Client: The target is a bacterial cupin domain-containing protein, and the site is a patch of loops and neighbouring strands.

Target sequence: MSERDVFPDFIRALPMVDSPLASLRGWMLQTGQALAMFYEIPDGVDVPEHAHGAQWGVVLEGSIDFTIGGETRTYGRGDAYFVPDDVAHSAVIHPGYVGIDVFADADRYRPREED

Starting nanobody: QVQLVESGGGLVQAGGSLRLSCAVSGRTSIIRAYGWFRQAPGKEREFVAGIDWNSGSTYVADSAKGRFTISRDNAKNSVYLQMDSLKPEDTALYYCAASKYTVGYHVSVEGAYNYWGQGTQVTVSS

Structure prediction before any mutation:
Amino acid sequence: MSERDVFPDFIRALPMVDSPLASLRGWMLQTGQALAMFYEIPDGVDVPEHAHGAQWGVVLEGSIDFTIGGETRTYGRGDAYFVPDDVAHSAVIHPGYVGIDVFADADRYRPREED
Amino acid sequence: QVQLVESGGGLVQAGGSLRLSCAVSGRTSIIRAYGWFRQAPGKEREFVAGIDWNSGSTYVADSAKGRFTISRDNAKNSVYLQMDSLKPEDTALYYCAASKYTVGYHVSVEGAYNYWGQGTQVTVSS
């Protein structure tokens, strides 16, 4: 069987997040009310503790250890997670992660600008 | 293009406080994020705290949680690290760093930062 990328071409045509490293790819669907981020993070990454407006997400491939309000859980394929507004959280994103995050802060990230 | 100069380091007793400053000059309008890193003798440089310019979101390493606070003053083109409840383990050379990118999940990754200061020494005695 042939395999395809998790995200189809029309998602991959969305504006990309202004990321400093090629090891994270994020395609952005940005409205006046929310931001949906389509992530591929093949090398994984540790995300230090921070807080912002509410965030909901789902793991499509790989896994993430998410610490939310002091409680740590591992989320794998098909699992959803919710970070309430202004709740401190951190994450260990394991290699091979593919997922979707939706942020209530519609302007949390900006697309890459040309030099 | 962008220059960073740290100050405010010094010798302090355990339990004390210091405020580090990072003066930012040059083409500052292109900067999207700032970070503080530190390096103790014989150890690799590690992330301490970071701040996204646009959102104002702040990030803190587990080792500094509850004790260190990063902030910025855009009018003075300065970034600060307030360090409270200092421990001997905090002894290190502290570096200010800046990125022209929204670092996001890469906030703790050295390679995400384009500009670095020379560092300021913090020594915490018991």
């Amino acid at each position: 069987m042939s395999e395809r990328d998790v995200f189809p071409d029309f998602i991959r045509a969305l504006p990309m997040v202004d990321s400093p490293l090629a090891s994270l790819r994020g395609w952005m669907l940005q409205t006046g009310q929310a931001l949906a981020m389509f992530y591929e993070i093949p090398d994984g990454v540790d995300v230090p503790e921070h807080a912002h407006g509410a965030q909901w997400g789902v793991v499509l491939e790989g896994s993430i250890d998410f610490t939310i309000g002091g409680e740590t859980r591992t989320y794998g394929r098909g699992d959803a997670y919710f970070v309430p507004d202004d709740v401190a959280h951190s994450a260990v994103i394991h290699p091979g992660y593919v997922g979707i995050d939706v942020f209530a802060d519609a302007d949390r990230y900006r697309p890459r600008e040309e030099d | 293009q962008v220059q960073l100069v740290e100050s405010g380091g010094g010798l302090v007793q355990a339990g004390g406080s210091l405020r580090l400053s990072c003066a930012v000059s040059g083409r500052t309008s292109i900067i999207r994020a700032y970070g503080w890193f530190r390096q103790a003798p014989g150890k690799e440089r590690e992330f301490v705290a970071g701040i996204d310019w646009n959102s104002g979101s702040t990030y803190v390493a587990d080792s500094a949680k509850g004790r260190f606070t990063i902030s910025r003053d855009n009018a003075k083109n300065s970034v600060y690290l307030q360090m409270d409840s200092l421990k001997p383990e905090d002894t290190a050379l502290y570096y200010c760093a800046a990125s022209k990118y929204t670092v996001g999940y890469h906030v703790s990754v050295e390679g995400a930062y384009n500009y670095w200061g020379q560092g300021t020494q913090v020594t915490v005695s018991s």

How should I read the results?

Consultant: Every structure and outcome here is computed, not measured. Numbering runs sequentially along each chain, rather than by an antibody scheme. Each round makes one swap in the working design, the best binder so far, and is judged against it.

Client: The first round is Arg32Tyr, in CDR1. The arginine only grazes target Arg110. What happens?

Consultant: The variant is a far poorer predicted binder, so the starting design stays. No reliable binding arrangement emerges, which the arginine's faint contact does not explain.

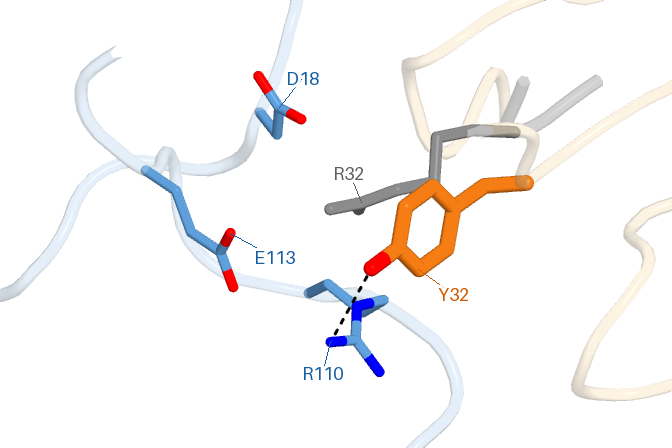
Arg32Tyr near target Asp18, Arg110 and Glu113, with the old side chain gray, the new one orange and target residues blue. In every panel, a dashed line is a polar contact in that particular model; a bond that most other predictions lack is treated as absent in the text.

Client: What about Tyr105Ile, in CDR3? The tyrosine lies against target Leu24, Tyr39, Ile41, Val47 and Ile93, and hydrogen bonds to Gln55 and Asp101.

Consultant: This is predicted to be advantageous, and Ile105 enters the working design. It nestles among target Leu24, Ile41, Val45 and Val47. The tyrosine's hydrogen bonds go, as does a backbone bond between binder Thr102 and target Asp18. A compact, branched hydrocarbon probably suits this greasy pocket well enough to outweigh those losses.

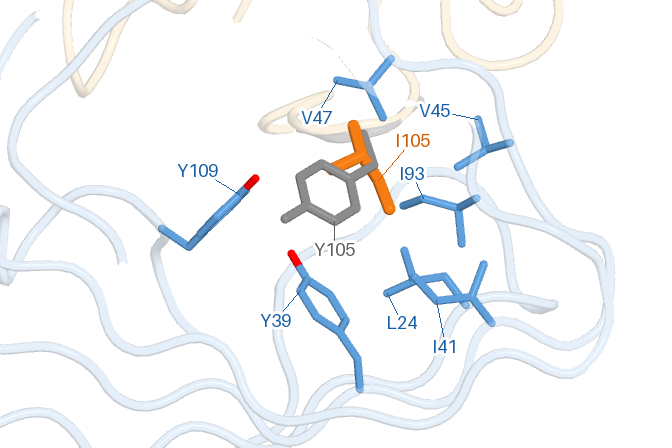
Tyr105Ile among target Leu24, Tyr39, Ile41, Val45, Val47 and Ile93.

Client: Next door, binder His106 touches target Leu21 and Leu24. How does His106Trp fare?

Consultant: It gives a better predicted binder, so the working design now carries both swaps. Trp106 keeps the two leucines and adds target Ser19, Pro20 and Tyr109, while binder Ile105 gains target Tyr39. The larger ring likely covers more of this mostly nonpolar loop surface.

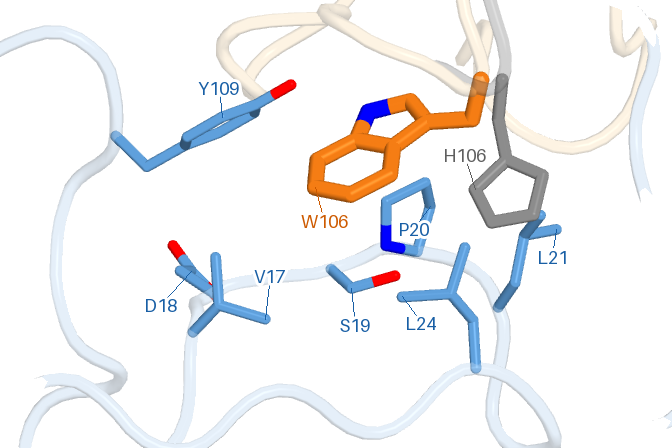
His106Trp with target Ser19, Pro20, Leu21, Leu24 and Tyr109.

Client: Binder Ile105 now meets target Leu24, Tyr39, Val45 and Val47, with a backbone hydrogen bond to Tyr109. What does Ile105Trp do?

Consultant: It is predicted to destabilize the complex greatly. The tryptophan contacts target Tyr39, Ile41, Val47, Ile93, Tyr97 and Asp101, but gives up Leu24, Val45 and the backbone bond. It may be too bulky to sit as isoleucine does, however far it reaches.

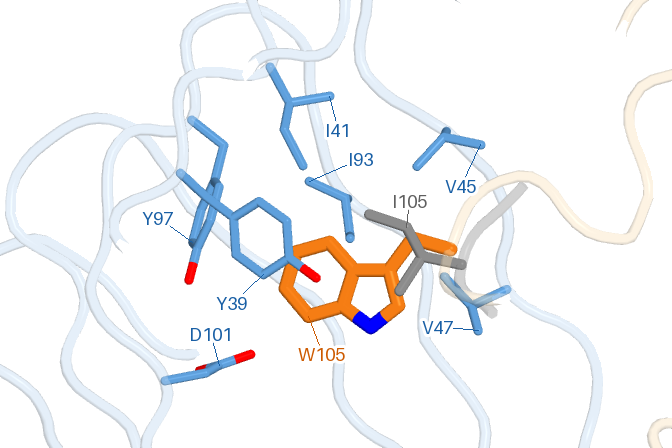
Ile105Trp among target Tyr39, Ile41, Val47, Ile93, Tyr97 and Asp101.

Client: And Ile105Arg, replacing the same isoleucine in that pocket?

Consultant: The swap is predicted to be severely damaging. The binder cannot be placed with confidence, plausibly because burying a long, charged side chain among nonpolar residues is costly.

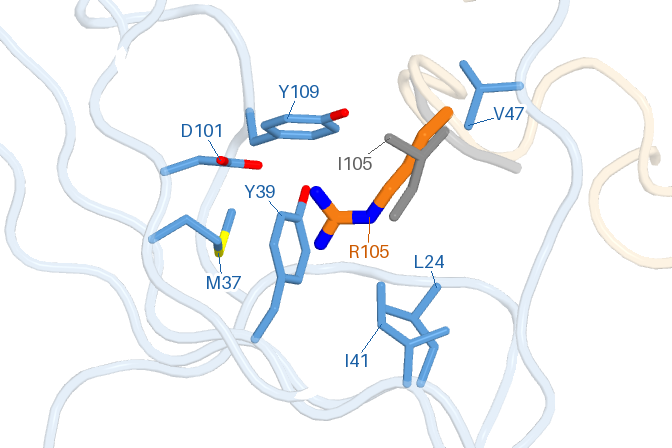
Ile105Arg laid onto the working design's pose, near target Leu24, Tyr39, Ile41, Val47 and Asp101.

Client: Further along CDR3, Ala112 rests on target Pro20. What comes of Ala112Pro?

Consultant: A much poorer predicted binder, so alanine stays. There is no dependable structure to inspect, but proline restricts the backbone and removes its amide hydrogen, which could distort the binding loop.

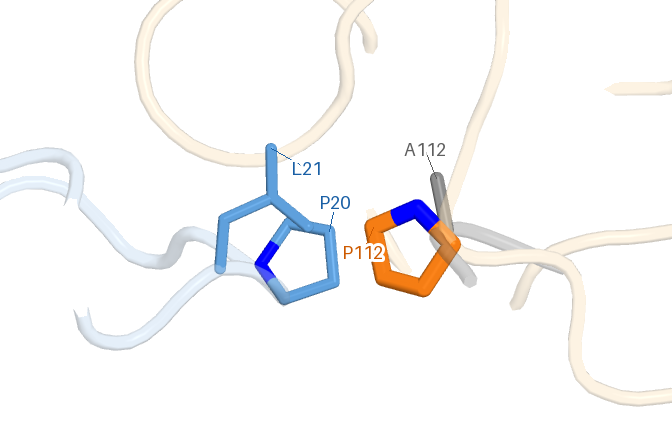
Ala112Pro laid onto the working design's pose, beside target Pro20 and Leu21.

Client: Ser108, also in CDR3, hydrogen bonds to the backbone of target Asp46 and touches Pro48. How about Ser108Tyr?

Consultant: That is predicted to destabilize the complex sharply, leaving its geometry uncertain. A small serine can bond to backbone at close range, whereas tyrosine's hydroxyl sits beyond a large ring and probably cannot stand in.

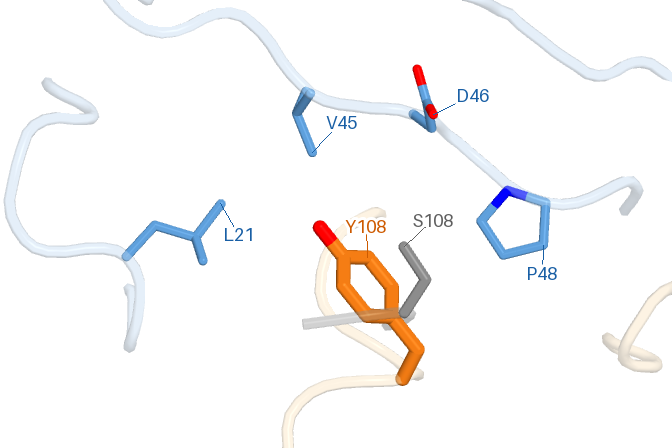
Ser108Tyr with target Leu21, Val45, Asp46 and Pro48.

Client: CDR3's Tyr101 lies along target Asp18, Ser19 and Pro20. What is the call on Tyr101Asn?

Consultant: It is a poorer predicted binder. Asparagine keeps those neighbours and adds a hydrogen bond to Asp18, and binder Thr102 gains target Tyr109. However, binder Ile105 loses target Leu24, and binder Trp106 loses target Tyr109. The new bond apparently does not make up for the ring's broad surface.

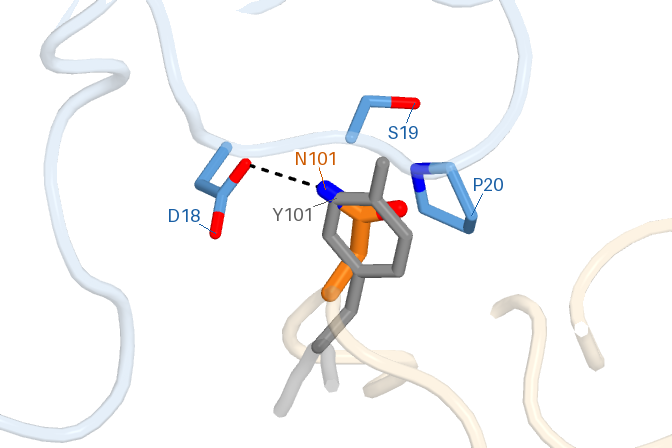
Tyr101Asn beside target Asp18, Ser19 and Pro20.

Client: Back at binder Ile105, with its pocket contacts and backbone bond, what does Ile105Pro give?

Consultant: Heavy damage is predicted. Proline touches only target Val47 and Tyr109, and the backbone bond is gone. Binder Trp106 also loses target Tyr109, though binder Tyr59 gains target Pro48. Proline likely underfills the pocket and constrains the loop.

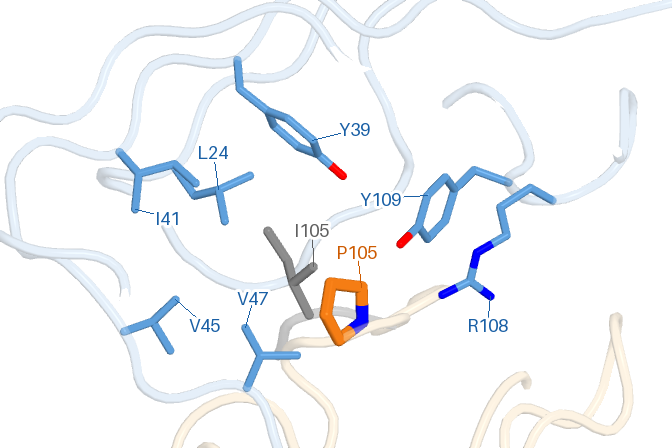
Ile105Pro among target Leu24, Tyr39, Val45, Val47 and Tyr109.

Client: And Ile105Phe, starting from those same isoleucine contacts?

Consultant: This variant is a poorer predicted binder, so Ile105 stays. Phenylalanine meets target Leu24, Tyr39, Ile41, Val45, Ile93 and Tyr109, but lacks Val47 and the backbone bond. Tyrosine, tryptophan and phenylalanine all trail isoleucine, suggesting that shape matters here as well as greasiness.

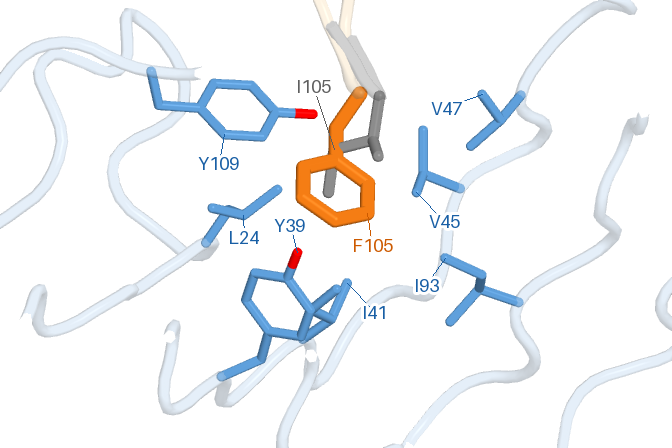
Ile105Phe among target Leu24, Tyr39, Ile41, Val45, Ile93 and Tyr109.

Client: What if Tyr101Leu replaces the binder's ring along target Asp18, Ser19 and Pro20?

Consultant: The swap is predicted to be damaging. Leucine touches the same stretch, while binder Ile105 loses target Leu24. A branched side chain may cover this loop less well than a flat ring.

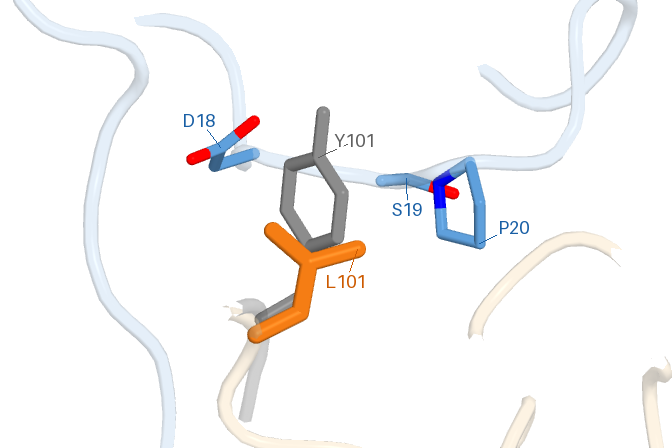
Tyr101Leu beside target Asp18, Ser19 and Pro20.

Client: Gly104 in CDR3 just brushes target Arg108 and Tyr109. How does Gly104Glu do?

Consultant: It is a far poorer predicted binder, with no trustworthy placement on the target. Despite the nearby arginine, there may be too little room for glutamate, or the loop may need glycine's backbone freedom.

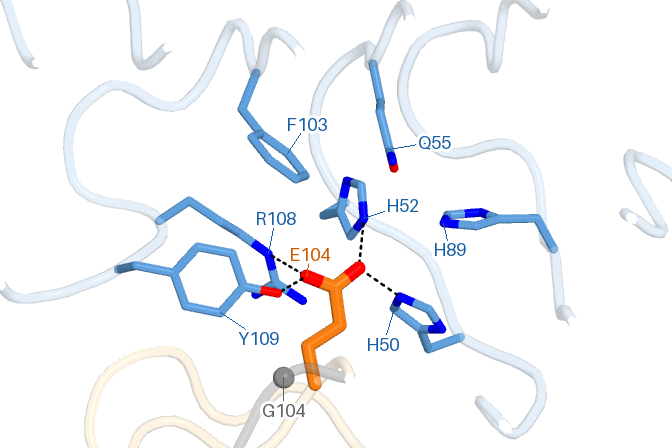
Gly104Glu with target His50, His52, Gln55, Phe103, Arg108 and Tyr109.

Client: And Gly104Val, at that same lightly touching glycine?

Consultant: It is predicted to destabilize the complex, though less than glutamate. Valine presses against target Arg108 and Tyr109, but binder Ile105 loses its backbone bond to that tyrosine. A side chain here seems to shift the adjoining backbone, and glycine is kept.

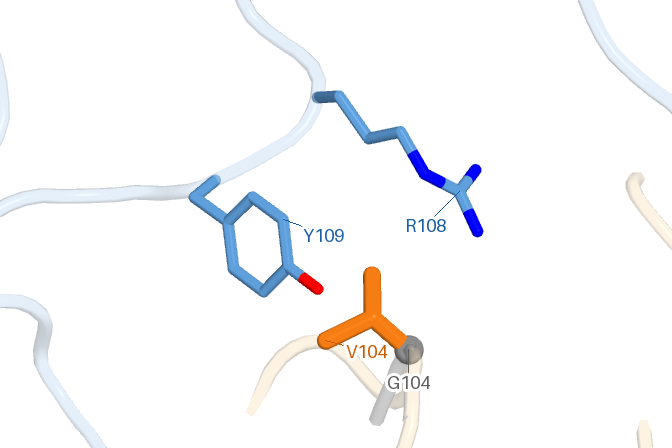
Gly104Val beside target Arg108 and Tyr109.

Client: Binder Trp106 spans target Ser19, Pro20, Leu21, Leu24 and Tyr109. What follows from Trp106Phe?

Consultant: A poorer predicted binder. Phenylalanine gains target Val45 but loses Ser19 and Tyr109. Binder Ile105 trades target Tyr39 for Ile41 and loses its backbone bond. New contacts from binder Tyr59 to target Pro48 and binder Thr102 to target Tyr109 do not compensate. Tryptophan's wider ring probably bridges the target's loops better.

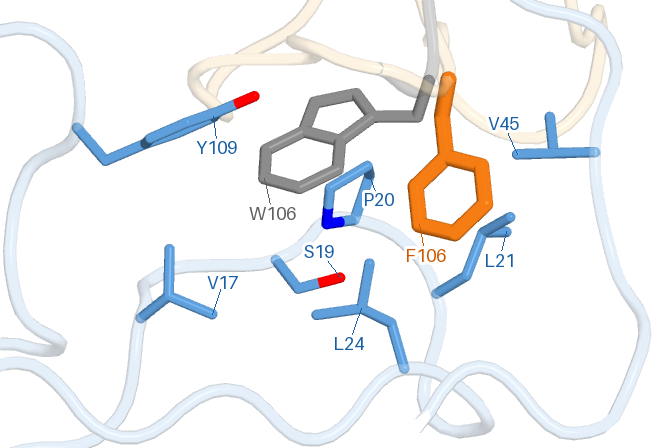
Trp106Phe with target Ser19, Pro20, Leu21, Leu24, Val45 and Tyr109.

Client: In the working design, binder Arg32 sits near target Arg110, another positive charge. What about Arg32Gln?

Consultant: It is predicted to be tolerated, with essentially no change, and is not carried forward. Glutamine removes the like-charge pairing and only skims target Arg110. The charge therefore seems unimportant, so tyrosine's earlier result may reflect its bulky ring.

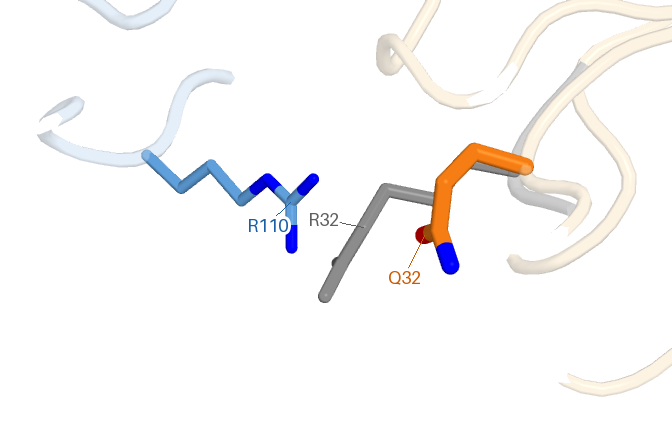
Arg32Gln beside target Arg110.

Client: How does Tyr101Met fare, where the binder's tyrosine covers target Asp18, Ser19 and Pro20?

Consultant: It is a poorer predicted binder. Methionine touches the same residues, so the contacts alone give no explanation. With asparagine and leucine also falling short, a preference for tyrosine's flat, rigid ring is a reasonable inference.

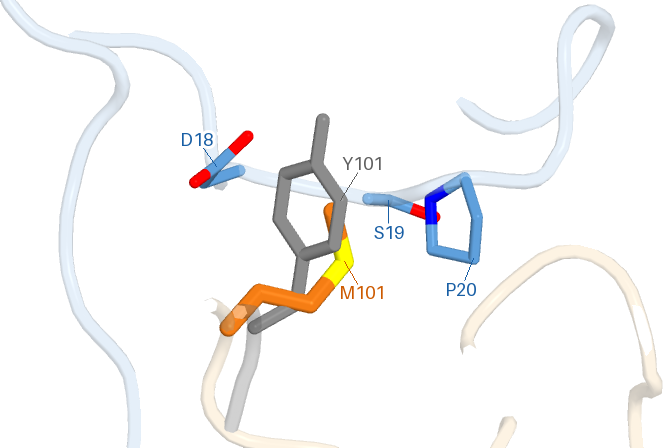
Tyr101Met beside target Asp18, Ser19 and Pro20.

Client: In CDR2, Tyr59 leans on target His50. What does Tyr59Asn do?

Consultant: It is predicted to be highly damaging, and no convincing bound arrangement appears. The short, polar asparagine probably cannot replace the contact between two aromatic side chains.

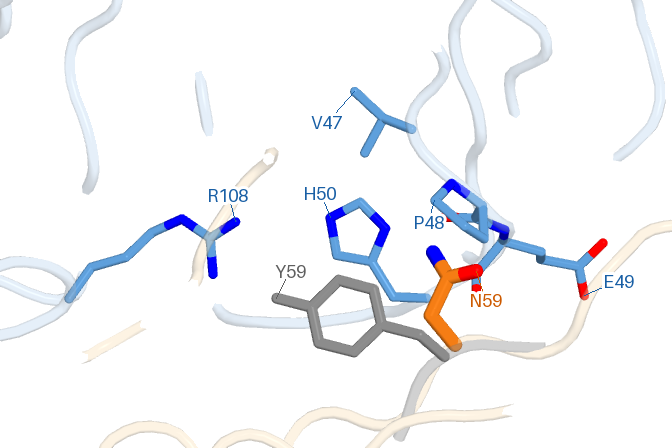
Tyr59Asn laid onto the working design's pose, near target Pro48, Glu49, His50 and Arg108.

Client: Which design is best overall?

Consultant: The one carrying Tyr105Ile and His106Trp. It is a far better predicted binder than the start, although confidence in its modelled interface is moderate.

Final sequence: QVQLVESGGGLVQAGGSLRLSCAVSGRTSIIRAYGWFRQAPGKEREFVAGIDWNSGSTYVADSAKGRFTISRDNAKNSVYLQMDSLKPEDTALYYCAASKYTVGIWVSVEGAYNYWGQGTQVTVSS

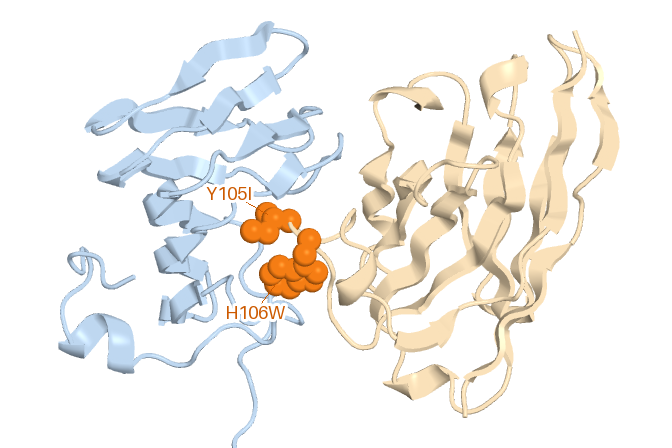
The whole final complex, with the target pale blue, the binder pale orange and the Tyr105Ile and His106Trp side chains as orange spheres.

Client: So what does this target want from a binder?

Consultant: The predictions favor a largely nonpolar CDR3 with well-matched shapes. That means compact, branched Ile105 in the target pocket lined by Leu24, Tyr39, Val45 and Val47, broad Trp106 reaching from the target's Pro20 loop to Tyr109, and Tyr101 lying along that same loop. Small residues are favored at binder Gly104, Ser108 and Ala112, and in CDR2, Tyr59 against target His50.

Other modelled contacts go untested: binder Phe47 and Val107 on target Pro48, binder Val109 on target Leu21, and a backbone bond from binder Val60 and a salt bridge from binder Lys65, both to target Glu49.

On the binder, the predictions disfavor aromatics, arginine or proline at 105, smaller rings at 106, losing the ring at 59 or 101, added bulk at 104 or 108, proline at 112 and tyrosine at 32. They appear to reward fit more than extra contacts or hydrogen bonds.